The target is a DUF3194 domain-containing protein from Halobacteria.

Target sequence: MVDTETYTIEGPDGDTDELELPEGLVDTLAEQGEAPTTVVAEIALLSFVQRSHAIVHHAEGEVPADLEAINEKAEALFEERFGMTFEEATGHSH

Starting minibinder sequence: MSEEERREERRRKRRAARRFLRYLLLLGGGKLSEFYEEIEKNPENADEVAAEFKKTLDPEEIYDLESALNAFKILREIDAEDQ

The predicted pose of the binder on its target:
């Protein structure tokens, strides 16, 4: 039996939720010295950036300008966190 | 740039690529993990392995595979520079 641990997520309007995960799961993904909350945040950011990028760059037809701007910001936030551009990491450029 | 600065930059880049790859493999399906295991066994043939796997993948799976392959190559290049 594996115990659980909980991460609290607070939104911009003050709403909250709790993410319960098996103990040890986040630690298997962390490198030495990384806080568990940082690991969780980076996984979430990557998931969002992958989706945003796919919508903007792999859709057939035109992409709304606001989605393009949102994706540009998401990729910039990825670079700030990961230390390399999303294009460099994935090998896809525009 | 000093030798020490270049070594530190390679460490930073290795760390970034490794983190990206770990998270990518976590978020991907079993096909991506299987692909990555195979190129680890056959690093010199990674492009050929990728071509074979792509035959059965949909576009989203192909995108993920290409991202993993790219990260793998970054890590290999850094390891080669440290030798």
């Amino acid at each position: 039996m594996v115990d659980t641990e909980t991460y609290t997520i607070e939104g911009p309007d003050g709403d909250t939720d709790e993410l319960e995960l098996p103990e040890g799961l986040v630690d298997t993904l962390a490198e030495q010295g990384e806080a568990p909350t940082t690991v969780v945040a980076e996984i979430a950011l990557l998931s969002f950036v992958q989706r945003s990028h796919a919508i903007v760059h792999h859709a057939e037809g035109e992409v709304p300008a606001d989605l393009e701007a949102i994706n540009e910001k998401a990729e910039a936030l990825f670079e700030e966190r990961f230390g390399m551009t999303f294009e460099e990491a994935t090998g896809h450029s525009h | 740039m000093s030798e020490e600065e270049r070594r530190e930059e390679r460490r930073r880049k290795r760390r970034a690529a490794r983190r990206f790859l770990r998270y990518l493999l976590l978020l991907g399906g079993g096909k991506l993990s299987e692909f990555y295991e195979e190129i680890e066994k056959n690093p010199e043939n990674a492009d050929e392995v990728a071509a074979e796997f792509k035959k059965t993948l949909d576009p989203e799976e192909i995108y993920d595979l290409e991202s993993a392959l790219n990260a793998f190559k970054i890590l290999r290049e850094i390891d080669a520079e440290d030798q």

Every structure and every change in binding described here is a computed prediction, and none is a measurement.

## Mutant 1: Phe20Gln

We begin with the starting design as the template, the best design so far. Phe20Gln changes a ring in the binder's helix 1 that rests against target Leu46, Phe78, Ala89 and Thr90. The mutant is predicted to bind much more weakly, and no reliable complex emerges. A polar amide is probably a poor filling for this largely hydrophobic patch.

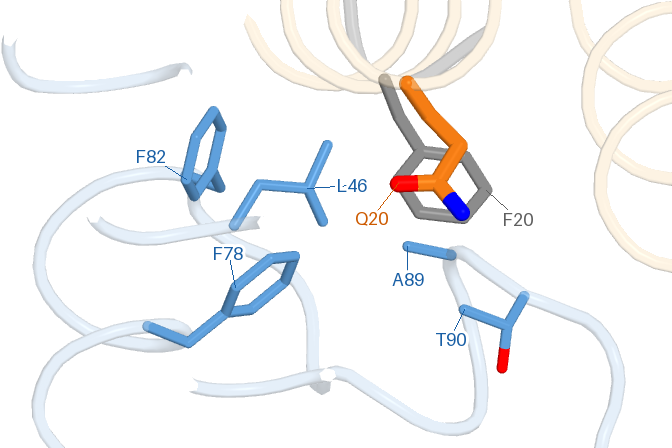
Phe20Gln near target Leu46, Phe78, Ala89 and Thr90, with the old side chain gray, the new one orange and target residues blue. In every panel, a dashed line is a polar contact in that particular model; the text follows the consensus of the predictions, so the two can differ.

## Mutant 2: Asn70Trp

Over in helix 4, Asn70Trp replaces an amide that hydrogen-bonds to the backbone of target Glu88 and Ala89 and lies against Thr90 and Gly91. The predicted effect is strongly negative. The binder cannot be placed with confidence, perhaps because tryptophan is too bulky to reproduce those close backbone bonds.

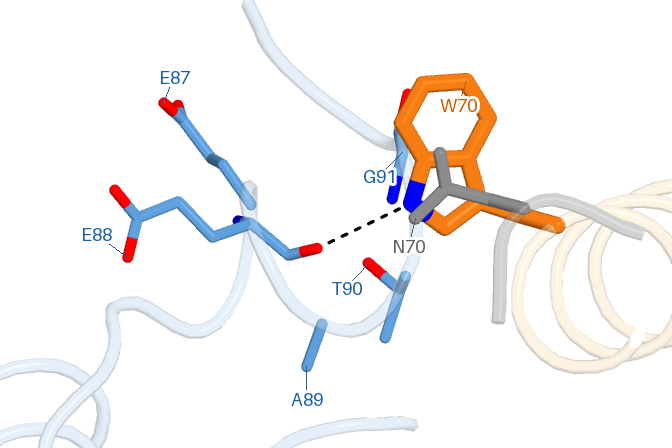
Asn70Trp beside target Glu88, Ala89, Thr90 and Gly91.

## Mutant 3: Arg22Pro

Arg22Pro alters a helix 1 residue that only grazes target Leu29 and Glu31. It is predicted to be very damaging, and again the binding arrangement is uncertain. Proline lacks the backbone hydrogen that a helix needs, so it probably distorts helix 1.

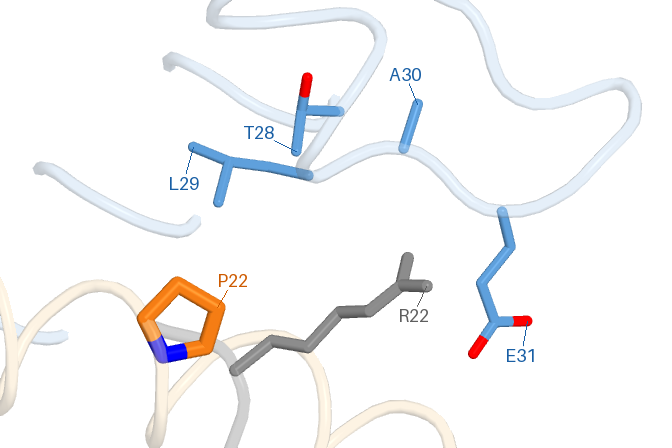
Arg22Pro near target Leu29 and Glu31.

## Mutant 4: Tyr23Trp

Tyr23Trp enlarges a helix 1 ring that contacts target Val39, Glu42, Ile43, Leu46 and Phe82 and hydrogen-bonds to Glu42. This is predicted to diminish binding sharply. Tryptophan keeps Ile43 and Leu46 but shifts toward Gln50 and Ser47, hydrogen-bonding to the latter, while binder Leu27 loses Leu46 and Ser47. The bigger ring seems to abandon its site and crowd a neighbor.

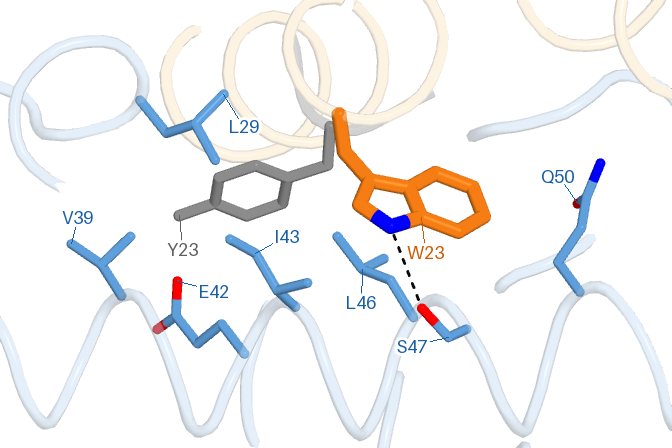
Tyr23Trp among target Val39, Glu42, Ile43, Leu46, Ser47 and Gln50.

## Mutant 5: Glu66Lys

Glu66Lys reverses the charge of a helix 4 residue lying against target His92. The swap is predicted to be tolerated, without a gain, so we keep the template. Lysine touches the same histidine, suggesting that charge matters little here.

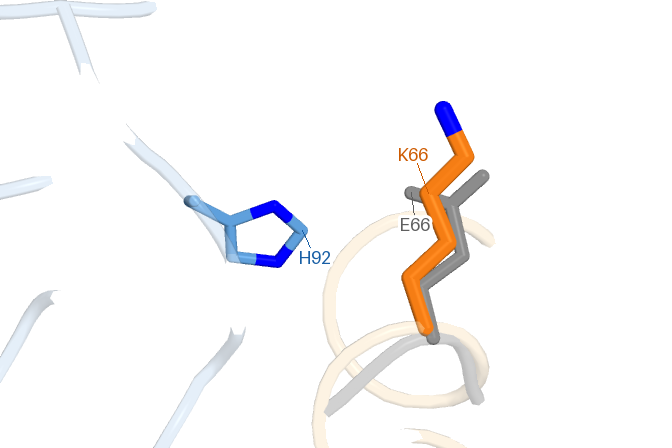
Glu66Lys next to target His92.

## Mutant 6: Leu26Phe

Leu26Phe puts a ring in helix 1 where leucine meets target Leu29. The mutant is predicted to bind more tightly and becomes the template. Phenylalanine keeps Leu29 and also reaches target Leu25, so it probably buries more hydrophobic surface.

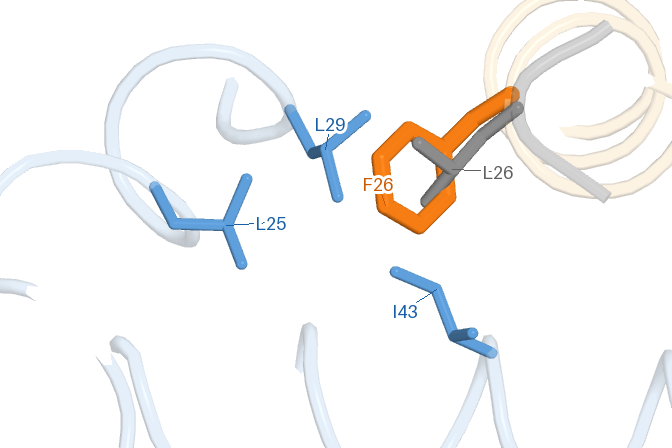
Leu26Phe with target Leu25, Leu29 and Ile43.

## Mutant 7: Tyr23Arg

Tyr23Arg replaces the tyrosine that bonds to target Glu42 and sits among Val39, Ile43, Leu46 and Phe82. Predicted binding is about the same, and tyrosine stays. Arginine gives up Leu46 but holds the rest, forms salt bridges with target Glu34 and Glu42, and bonds to the Leu29 backbone. Unlike tryptophan, it remains in the original site, its long stem apparently standing in for the ring.

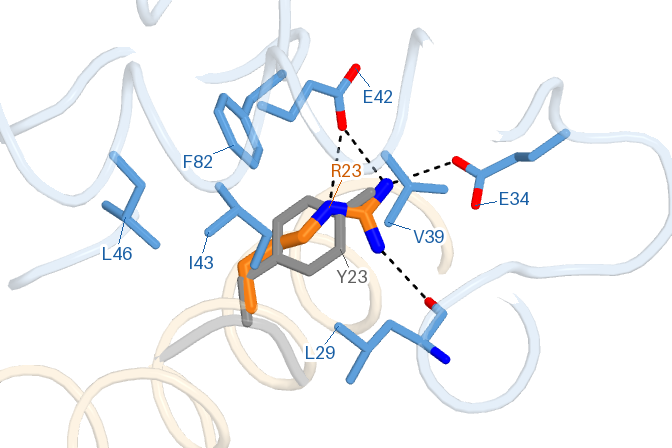
Tyr23Arg among target Leu29, Glu34, Val39, Glu42, Ile43 and Phe82.

## Mutant 8: Arg22Met

Arg22Met removes an arginine that, in the current template, lies against target Leu29 and Glu31, bonds to the Leu29 backbone and forms salt bridges with Glu31 and Glu34. The predicted effect is negative. Methionine retains only the packing on Leu29, and binder Arg19 loses its backbone bonds to target Arg81 and Phe82. Methionine suits a helix, so the missing polar contacts are the likelier cause.

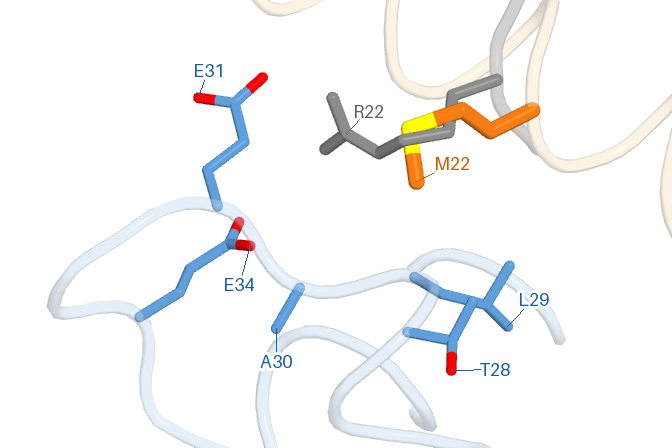
Arg22Met near target Leu29, Glu31 and Glu34.

## Mutant 9: Tyr63Phe

Tyr63Phe takes the hydroxyl off a helix 4 ring that hydrogen-bonds to target His53 and touches His53, Ala54, His58 and His92. The mutation is predicted to boost binding, and we carry it forward. Phenylalanine contacts His53 and His92 and now also Phe86 and Thr90. The plain ring may settle into a more hydrophobic spot, repaying the lost hydrogen bond.

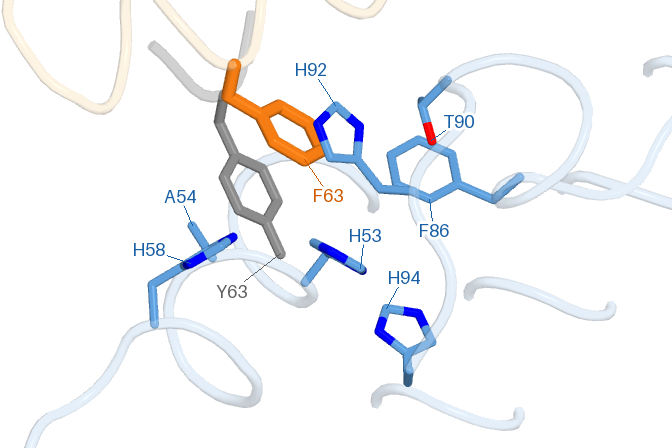
Tyr63Phe with target His53, Phe86, Thr90 and His92.

## Mutant 10: Lys13Phe

Lys13Phe changes a helix 1 lysine resting on target Met84. The prediction is essentially neutral, so the template stands. The ring touches Met84 and Glu88, but extra packing here seems to earn little.

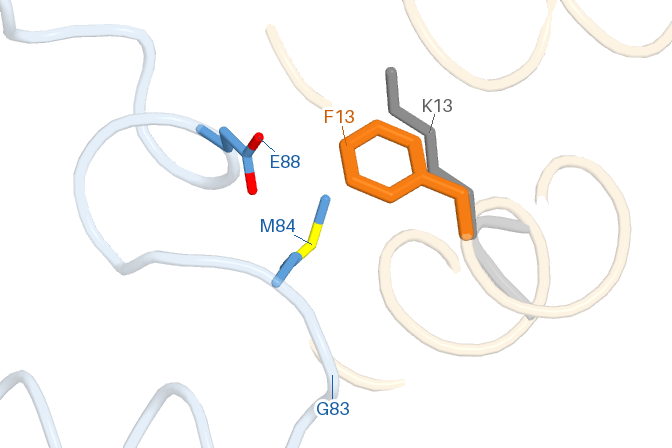
Lys13Phe beside target Met84 and Glu88.

## Mutant 11: Lys13Thr

Lys13Thr puts a short, branched side chain in place of that lysine on target Met84. This is predicted to be tolerated, with no reason to adopt it. Threonine makes no lasting contact with the target, which suggests that this position contributes little.

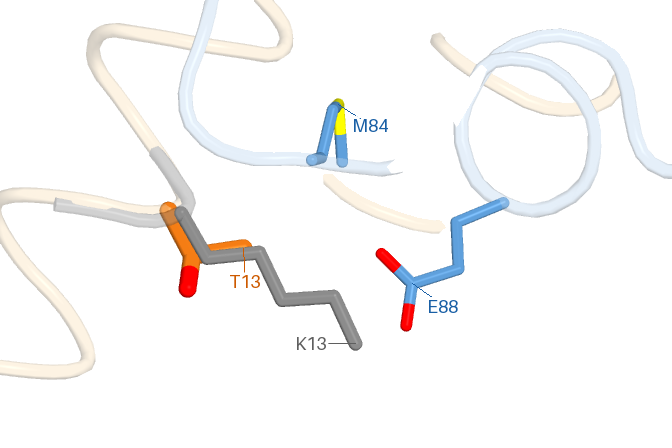
Lys13Thr near target Met84 and Glu88.

## Mutant 12: Lys13Arg

Lys13Arg keeps the positive charge on the residue touching target Met84. Predicted binding hardly moves, and lysine remains. Arginine only brushes Met84. With aromatic, small and charged side chains faring alike, the position looks permissive.

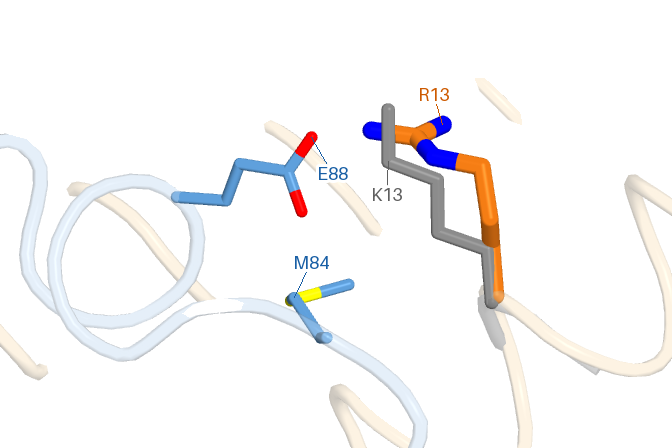
Lys13Arg near target Met84 and Glu88.

## Mutant 13: Ala71Lys

Ala71Lys lengthens a helix 4 residue that scarcely reaches target Ala89. The mutant is predicted to bind far more weakly. Lysine lies against Ala89 and bonds to the backbone of target Glu88 and Ala89, while binder Asn70 loses those very bonds. The newcomer appears to displace a better-fitting partner.

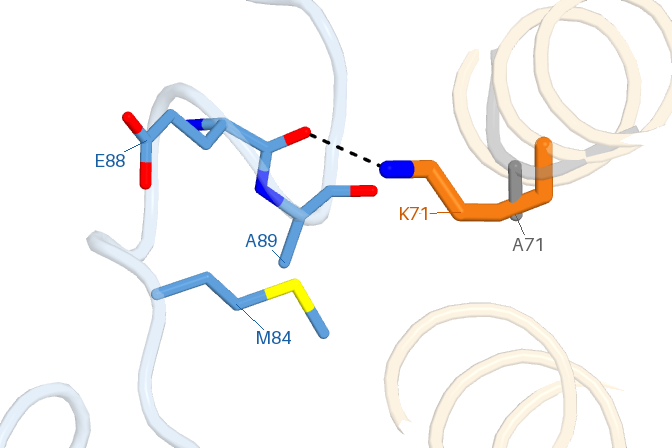
Ala71Lys beside target Met84, Glu88 and Ala89.

## Mutant 14: Arg18Glu

Arg18Glu reverses the charge of a helix 1 residue that forms a salt bridge with target Glu31. It is predicted to be advantageous and joins the template. The new glutamate sits near Glu31, like charge beside like, so its own contact does not explain the gain. The benefit may be indirect: binder Arg19 trades a salt bridge with target Glu34 for packing on Glu42 and a bond to the Phe82 backbone, and binder Lys13 pairs with target Glu88.

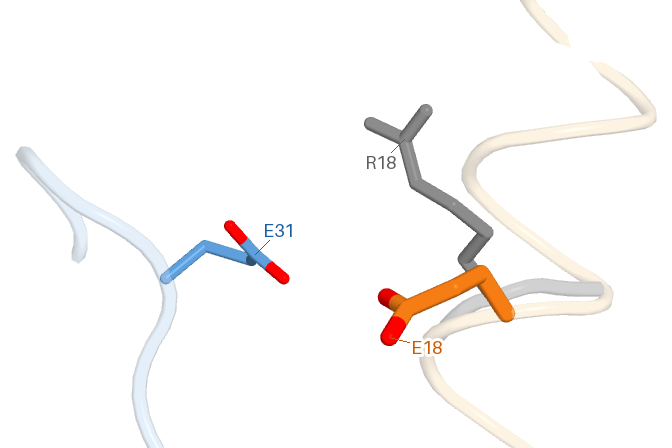
Arg18Glu next to target Glu31.

## Mutant 15: Arg22Tyr

Arg22Tyr puts a ring in place of the arginine that bonds to the target's Leu29 backbone and pairs with Glu31 and Glu34. This is predicted to diminish binding, so arginine stays. Tyrosine finds no stable contact, and binder Arg19 loses target Glu42 packing and its Arg81 backbone bond. As with methionine, an uncharged residue seems ill suited to this acidic loop.

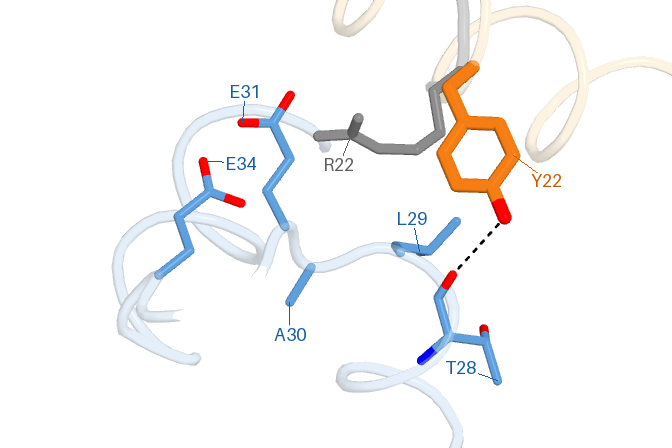
Arg22Tyr near target Leu29, Glu31 and Glu34.

## Mutant 16: Phe63Tyr

Phe63Tyr restores the hydroxyl to a ring that now contacts target Gln50, His53, Ala54, His58, Phe86, Thr90 and His92. The predicted effect is strongly negative, and we keep phenylalanine. Tyrosine loses Phe86 and Thr90, the same residues that phenylalanine gained earlier. That supports the idea that the hydroxyl keeps the ring from seating fully.

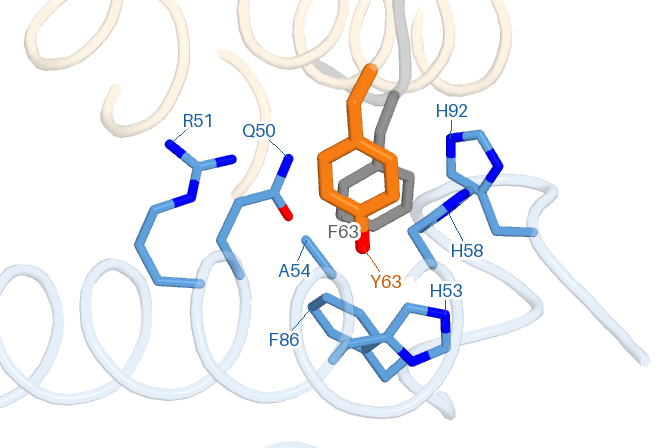
Phe63Tyr among target Gln50, His53, Ala54, His58, Phe86 and His92.

## Mutant 17: Glu18Gln

Glu18Gln neutralizes the binder glutamate that sits close to target Glu31. The mutant is predicted to bind more weakly and is set aside. Glutamine makes only glancing contact with Glu31, binder Arg19 loses its packing on target Glu42, and binder Leu24 and Phe63 lose target Gln50. Relieving a repulsion should help, so the local contact offers no explanation. The negative charge may help organize the binder's nearby arginines.

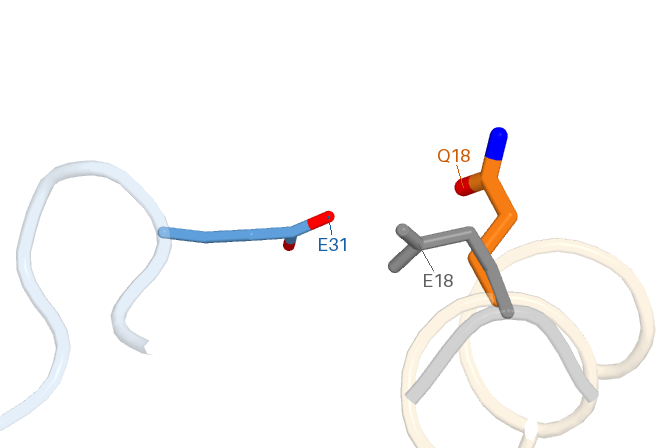
Glu18Gln next to target Glu31.

## What this target wants

The best design carries Arg18Glu/Leu26Phe/Tyr63Phe. It is predicted to bind much more tightly than the start, with a confidently modelled interface.

Final sequence: MSEEERREERRRKRRAAERFLRYLLFLGGGKLSEFYEEIEKNPENADEVAAEFKKTLDPEEIFDLESALNAFKILREIDAEDQ

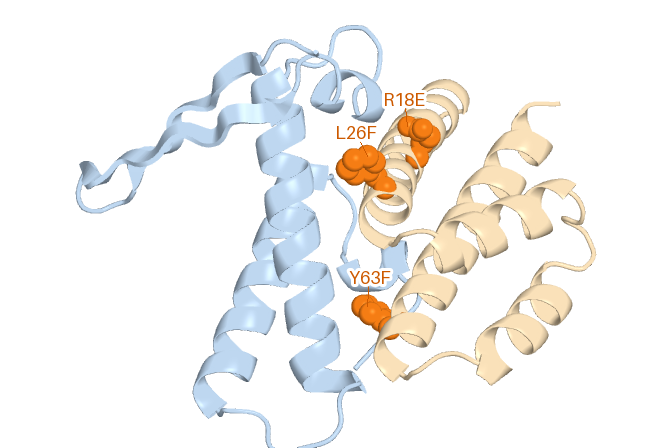
The final complex, with the target pale blue, the binder pale orange and the side chains at positions 18, 26 and 63 as orange spheres.

In helix 1, the predictions favor hydrophobic rings: Phe20 on the patch around target Leu46 and Phe78, and Phe26 against target Leu25 and Leu29. Position 23 takes tyrosine or arginine, both of which reach target Glu42 and pack beside it. Position 22 prefers arginine, facing target Glu31 and Glu34, while position 18 does best with glutamate, for reasons that remain unclear.

In helix 4, they favor Phe63, reaching target Phe86 and Thr90, and Asn70, bonded to the backbone of target Glu88 and Ala89, with a small alanine beside it at 71. Binder positions 13 and 66 accept the substitutions tried.

They argue against a polar amide at 20, proline or other uncharged replacements at 22, tryptophan at 23 or 70, a hydroxyl on the ring at 63, and a long lysine at 71. A new hydrogen bond is no assurance of better predicted binding when it comes at a neighbor's expense.